Biochemist: The target is a VapC family toxin from a Bacteroidota type II toxin-antitoxin system, possibly just one domain of it. Its sequence is MRYTQAHLKNQIDFWKNVFKEIIILSLDETCVDTAVLINANLKRKRKQIDLADLLIASTAVSNNLPLVTLNRKHFDRIDELSILD

The starting binder is a nanobody, numbered sequentially rather than by an antibody scheme: QVKLEESGGGSVQAGGSLRLSCAASGHISSNALMGWFRQVPGKEREGVARILRIDDNTWYADSVRDRFTISQDNAKNTVYLQMNSLKLEDTAIYYCTLLQPDPNRPGSPIYVWGQGTQVTVSS

In silico complex, binder last:
């Protein structure tokens, strides 16, 4: 999951150090395949979610990572996804 | 454990056609996504075509759209890639892929790759 992009006057060095410690995951074709699989299941159950949430969840699932989110209700319908509160 | 076996690769002149087959052995979920990637040695693999088992929805790379057709025979657990109007740029190793839910770990889908089959297009 990639979230942090910030441009602040006195925070440039802080964010450089944060980025050194963050693994940024790209949305590659295997992540997209995972999204197709998840979306097909959600569509069949009539529980579709928006595209951004689907891609976030699919990236986590494809990389065998849990998702940390404040918006559990956006993601709890996804059986393949592990969610950490 | 699912295994994928590709066949149908070979050499063909530019403008020609080939048909690749991929047979899956083992259990295949109705929610399985099958498809093809290709790789030129020294370059990254790229997706070519996908097909969703349950509804036959298909997706293609822009570079092969209108020239390649993916199809499936679910009774044989087999997908096909019909490659028409082949170009020199289509020369690659073609890999069959399968993504499906893991029956032993429902939250962790399984991504399986075949051994690959060579396609060589010459002028």

Where is the site?

Structural biologist: On a mostly helical surface of the target, from E29 to N41, together with V61, S62, N64 and the loop from D79 to S82. All structures and binding outcomes here are computed, not measured. Each mutant is compared with the baseline, the best design so far.

Biochemist: With P to W at position 101 and G to K at position 107, would the nanobody hold the target more tightly or more loosely?

Structural biologist: More tightly, by prediction, so this becomes the baseline. The starting design has no reliable placement on the target. Now, in CDR3, W101 lies against the target's L37, I38, V61 and E80, and K107 rests on E80. An aromatic ring suits that largely hydrophobic patch, though the mutations share the credit.

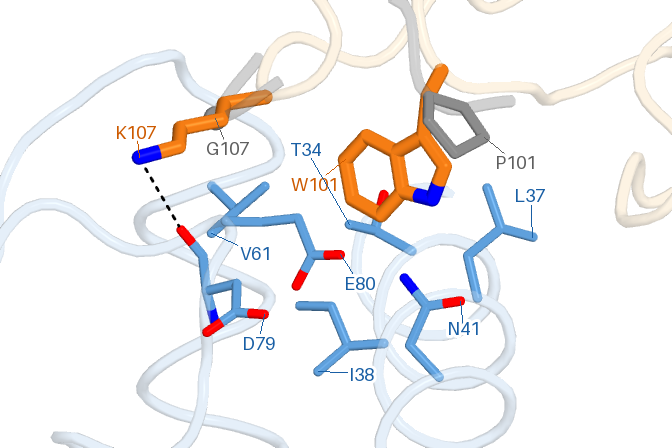
P101W and G107K near target L37, I38, V61 and E80, with old side chains gray, new ones orange and target residues blue. These views use one predicted model apiece and draw its polar contacts as dashes; some don't hold up in repeat predictions, and the text doesn't count them.

Biochemist: What do L to R at position 99 and S to W at position 108 do to the complex?

Structural biologist: They are predicted to weaken it. In CDR3, R99 gains hydrogen bonds to the target's T30 backbone and T34, but puts a charge beside hydrophobic L37, where leucine sat. W108 only leans on target N64, which serine hydrogen-bonded. Either could be the cost.

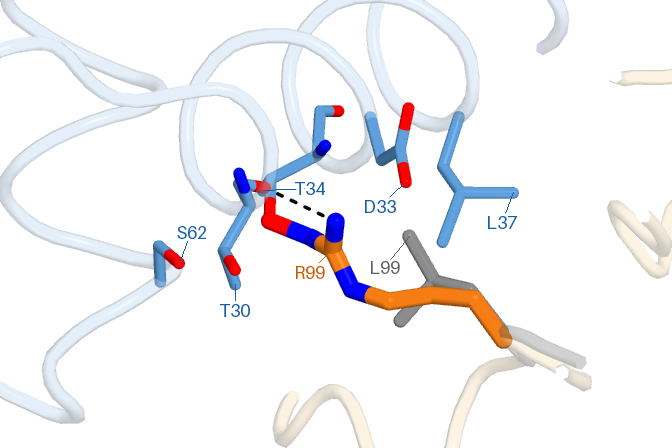
L99R beside target T30, D33, T34 and L37.

Biochemist: What would you expect from L to F at position 33?

Structural biologist: Probably weaker binding, going by the model. The binder's L33, in CDR1, nestles against the target's D33, V36 and L37. With phenylalanine no dependable arrangement emerges, perhaps because the ring fits that space poorly.

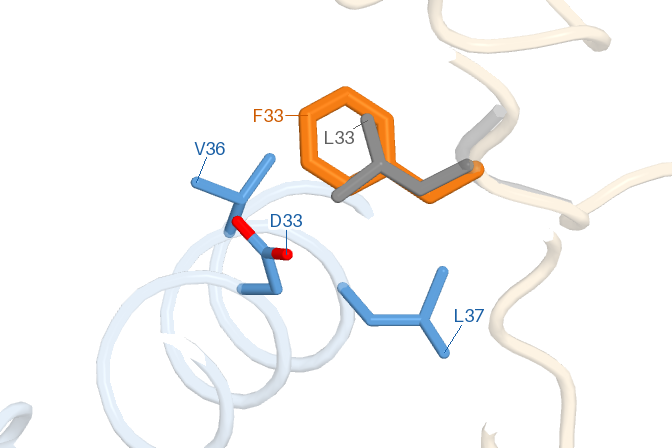
L33F beside target D33, V36 and L37.

Biochemist: How would you classify Y to R at position 111?

Structural biologist: As affinity-enhancing in the model, and it is kept. This CDR3 tyrosine touched the target's T30 and hydrogen-bonded to D33. Arginine hydrogen-bonds to T30 and forms a salt bridge with D33, a plausible advantage on an acidic surface.

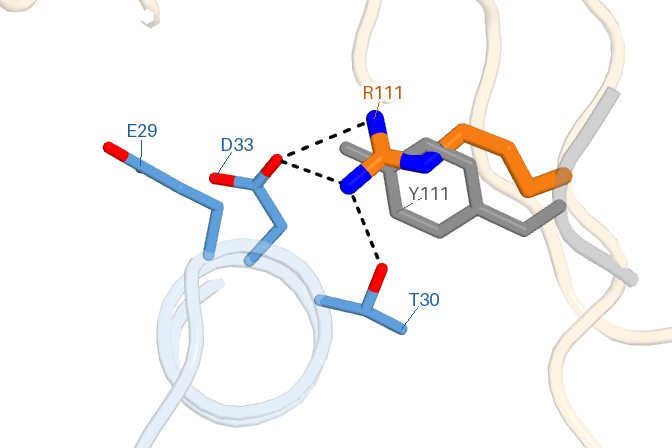
Y111R near target E29, T30 and D33.

Biochemist: A colleague thinks W to I at position 59 with L to F at position 99 binds more poorly. Is that so?

Structural biologist: No, it is predicted to bind more strongly, and both mutations are kept. F99 adds the target's T30 and T34 to leucine's contacts with D33 and L37. In CDR2, I59 only brushes V32, D33 and V36, where tryptophan pressed on V36. The ring's wider coverage may help, but its effect is not isolated.

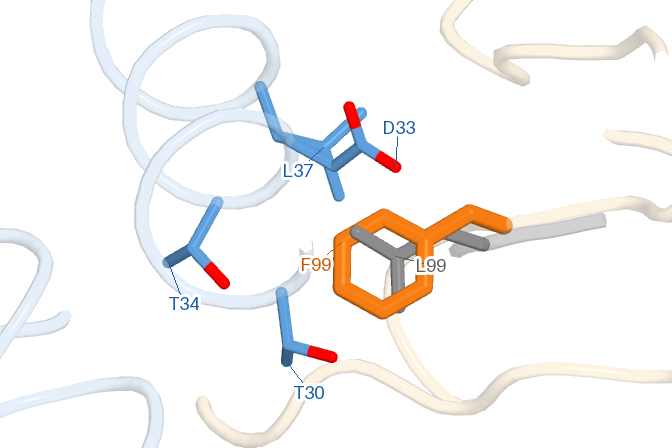
L99F against target T30, D33, T34 and L37.

Biochemist: Would N to M at position 31 with D to V at position 55 give a stronger or a weaker binder?

Structural biologist: Weaker, the prediction says. In CDR1, M31 touches the target's A40, N41 and R44 but gives up asparagine's hydrogen bond to N41. In CDR2, V55 loses aspartate's faint contact with target K43. Losing either polar group could matter.

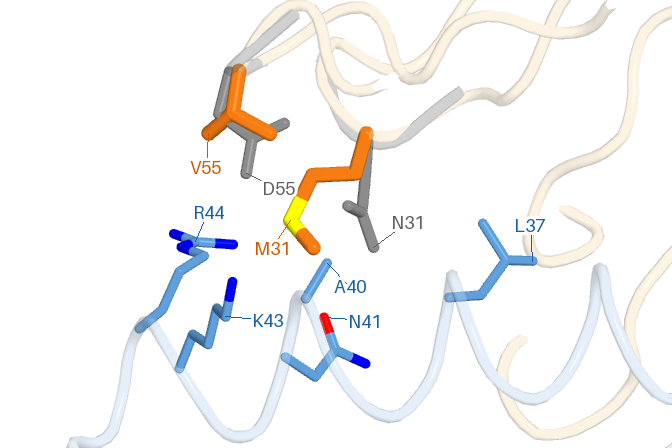
N31M and D55V near target A40, N41, K43 and R44.

Biochemist: How do W to E at position 101 and R to L at position 111 affect the complex?

Structural biologist: They weaken it greatly in the model, leaving no credible docking. Glutamate would bring negative charge to the target's hydrophobic patch and its E80, while leucine cannot form the salt bridge to D33.

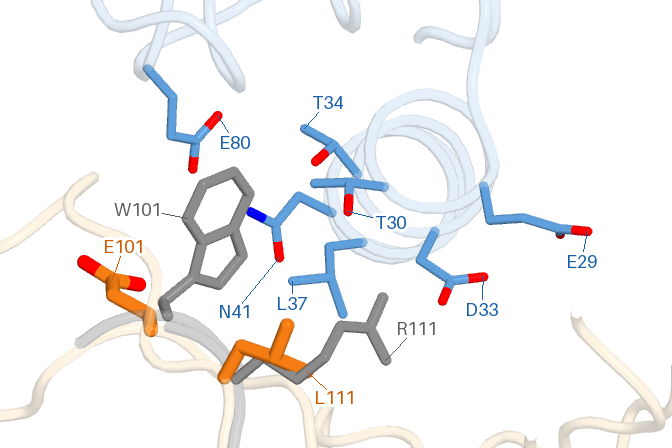
W101E and R111L laid onto the earlier design's pose, near target D33, L37 and E80.

Biochemist: What should I expect from N to P at position 31 with F to L at position 99?

Structural biologist: Expect roughly unchanged binding, so the baseline stays. P31 trades the hydrogen bond to target N41 for packing against L37, A40 and N41. L99 loses T30 and T34, while the binder's S30 backbone gains a hydrogen bond to target R44. Gains and losses may cancel.

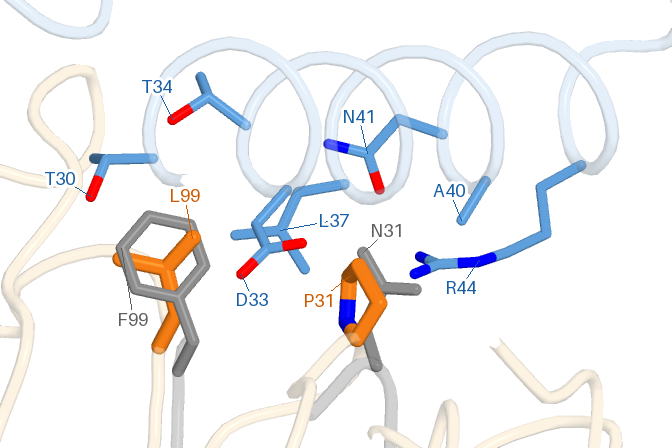
F99L and N31P near target T30, T34, L37 and N41.

Biochemist: How do you classify I to K at position 59 with P to S at position 109?

Structural biologist: As strongly affinity-reducing, by prediction, with no trustworthy placement. I59 only grazed the target around V36, as CDR3's P109 did around V61, so contacts hardly explain it. Proline may have been holding the loop in shape.

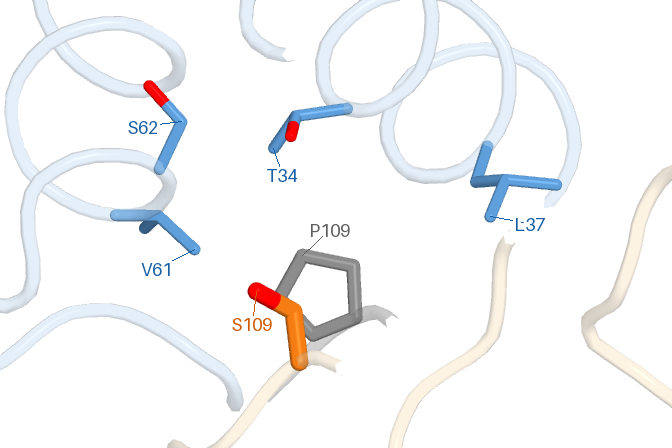
P109S near target T34, L37, V61 and S62.

Biochemist: My colleague suspects W to F at position 101 weakens binding. Do you agree?

Structural biologist: No, modelled binding is stronger, and this is the new baseline. Phenylalanine keeps the target's L37, I38, V61 and E80. The binder's N31 and L33 now also settle against L37, and P109 against V61, so the smaller ring may let its neighbours sit closer.

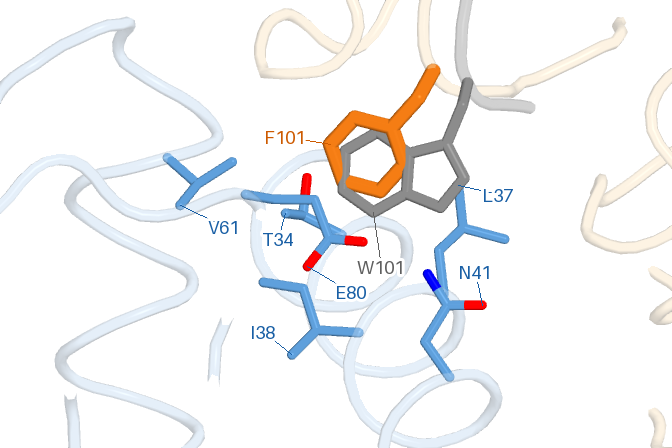
W101F against target L37, I38, V61 and E80.

Biochemist: Would L to T at position 33 with L to F at position 52 help or hurt?

Structural biologist: Hurt, according to the model. T33 just skims target L37, losing leucine's contacts with D33 and V36. F52, in CDR2, meets V36 as leucine did. The binder's K107 gains hydrogen bonds to the target backbone, but S108 loses its bond to N64. The small, polar threonine is the likelier cause.

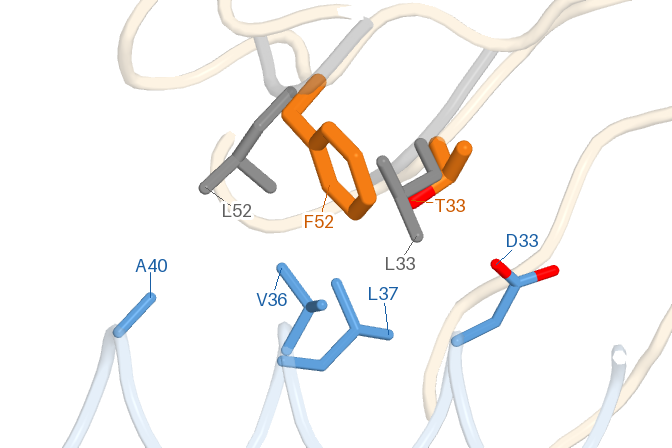
L33T and L52F near target D33, V36 and L37.

Biochemist: What does F to S at position 101 do to the complex?

Structural biologist: It is predicted to weaken it sharply. Serine loses the target's I38 and V61 and scarcely reaches L37, N41 and E80. The binder's N31 and L33 also lose their hold on L37, suggesting that the ring anchors the region.

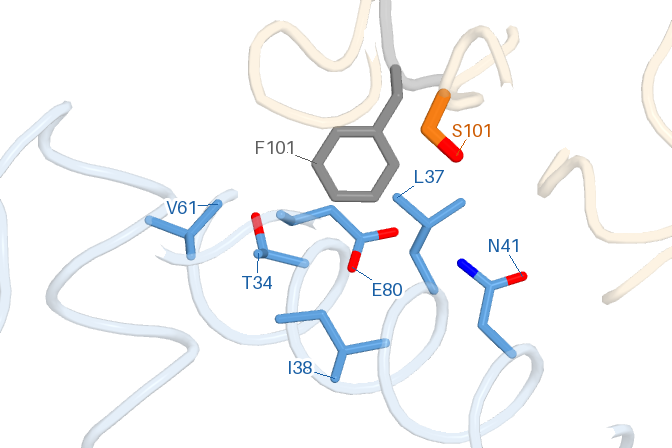
F101S near target L37, I38, V61 and E80.

Biochemist: What would you expect from R to K at position 111?

Structural biologist: About the same predicted binding, so arginine stays. Lysine merely grazes the target's T30 and D33, losing the salt bridge, and the binder's R50 loses its bridge to E29. The contacts don't explain the tolerance, though keeping a positive charge may suffice.

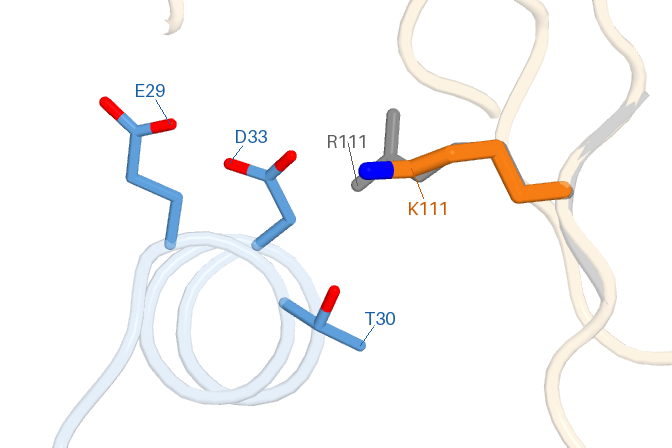
R111K near target E29, T30 and D33.

Biochemist: How would you classify L to Y at position 33?

Structural biologist: Affinity-reducing, as computed. Tyrosine hydrogen-bonds to target D33 but leaves V36 and L37, and the binder's N31, G47 and L52 lose contacts too. Like phenylalanine, it seems too bulky here.

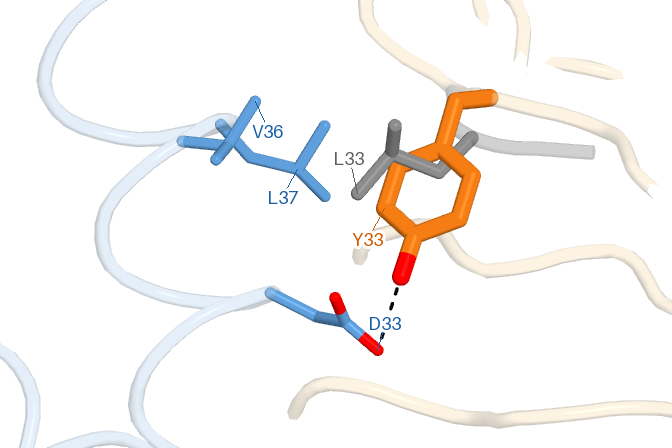
L33Y beside target D33, V36 and L37.

Biochemist: Does R to Y at position 50 with F to M at position 99 bind more poorly, as my colleague thinks?

Structural biologist: Yes, far more poorly by prediction, with no convincing docking. Tyrosine cannot replace the salt bridges from CDR2's R50 to the target's E29 and D33, and methionine removes the ring lying over T30, D33, T34 and L37. Their shares cannot be separated.

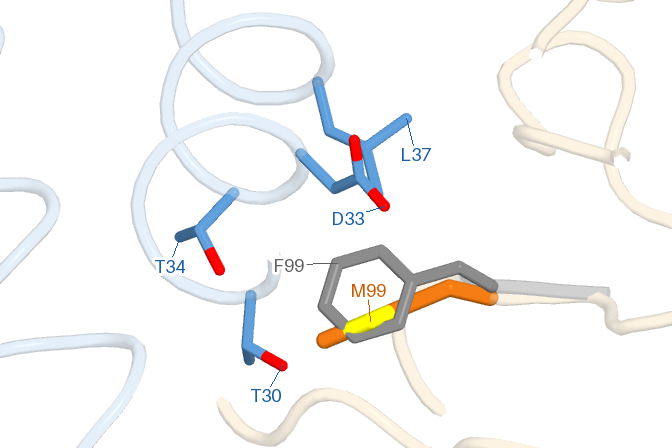
F99M laid onto the earlier design's pose, near target T30, D33, T34 and L37.

Biochemist: Would N to H at position 31 with L to V at position 33 improve the binder or set it back?

Structural biologist: Set it back, in the model. H31 touches target A40 but loses asparagine's hydrogen bonds to N41 and the L37 backbone. The shorter V33 keeps V36 and L37 but no longer reaches D33. Both may loosen CDR1's grip.

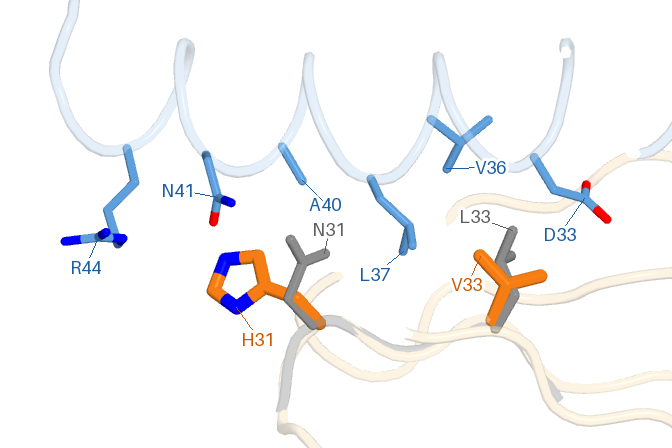
N31H and L33V near target D33, V36, L37, A40 and N41.

Biochemist: What does F to D at position 99 do to the complex?

Structural biologist: It weakens it severely, by prediction. The ring's packing is replaced by a negative charge close to the target's D33, which probably repels it. The binder's N31 and L33 slip off L37, and a new salt bridge from D55 to target K43 does not compensate.

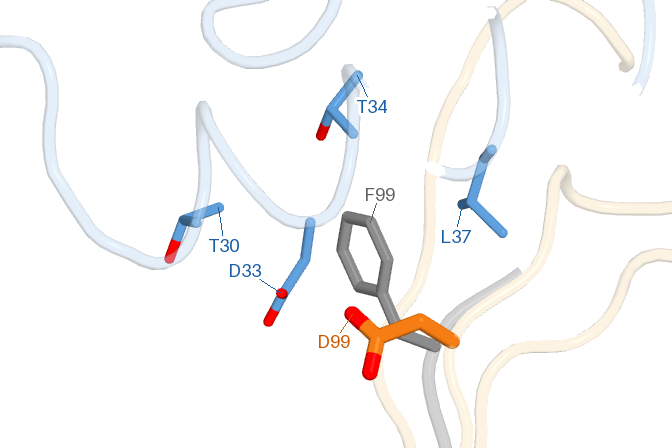
F99D near target T30, D33, T34 and L37.

Biochemist: What should I expect from F to P at position 101?

Structural biologist: Expect much weaker binding. Restoring the original proline leaves only a glancing contact with target L37, and none with I38, V61 or E80. Even with K107 present, the aromatic ring appears necessary.

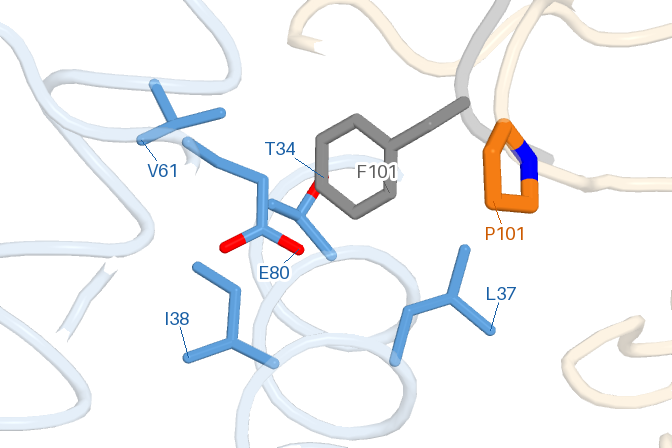
F101P near target L37, I38, V61 and E80.

Biochemist: How would you classify P to I at position 109?

Structural biologist: As affinity-reducing in the model. Isoleucine meets the target's T34 instead of V61, and the binder's S108 loses its hydrogen bond to N64. Proline may shape this turn of CDR3.

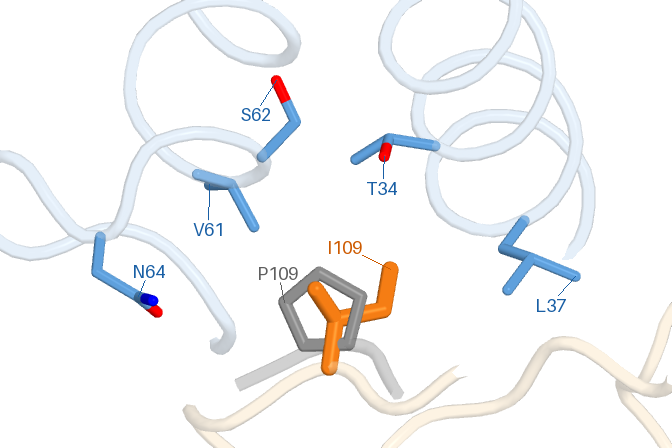
P109I near target T34, V61 and N64.

Biochemist: Which design is best overall?

Structural biologist: The one with I59, F99, F101, K107 and R111. It is predicted to bind far better than the start, with a confidently modelled interface: QVKLEESGGGSVQAGGSLRLSCAASGHISSNALMGWFRQVPGKEREGVARILRIDDNTIYADSVRDRFTISQDNAKNTVYLQMNSLKLEDTAIYYCTLFQFDPNRPKSPIRVWGQGTQVTVSS

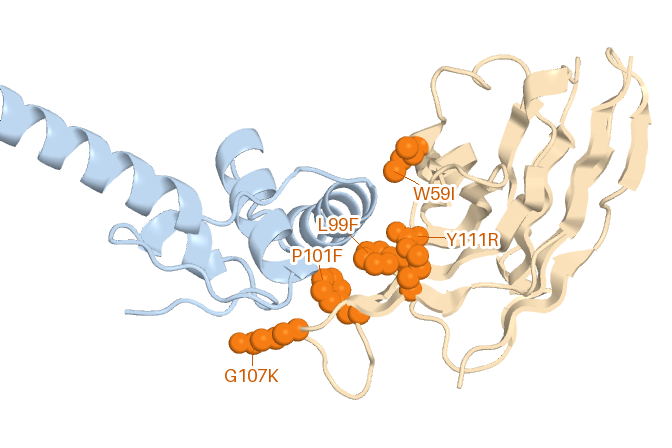
The final complex, with the target pale blue, the binder pale orange and side chains that differ from the start as orange spheres.

Biochemist: What does this target want from a binder?

Structural biologist: The predictions favor an aromatic at binder position 101, phenylalanine over tryptophan, on the target's L37, I38 and V61. They favor a hydrophobic residue at 99, leucine at 33 against V36 and L37, and proline at 109. Positive charge at 111, and probably R50, suits the acidic E29 and D33, while the binder's N31 and S108 supply hydrogen bonds at the edges. They disfavor small residues at 101, negative charge at 99, aromatics at 33, and giving up hydrophobic packing for an extra hydrogen bond.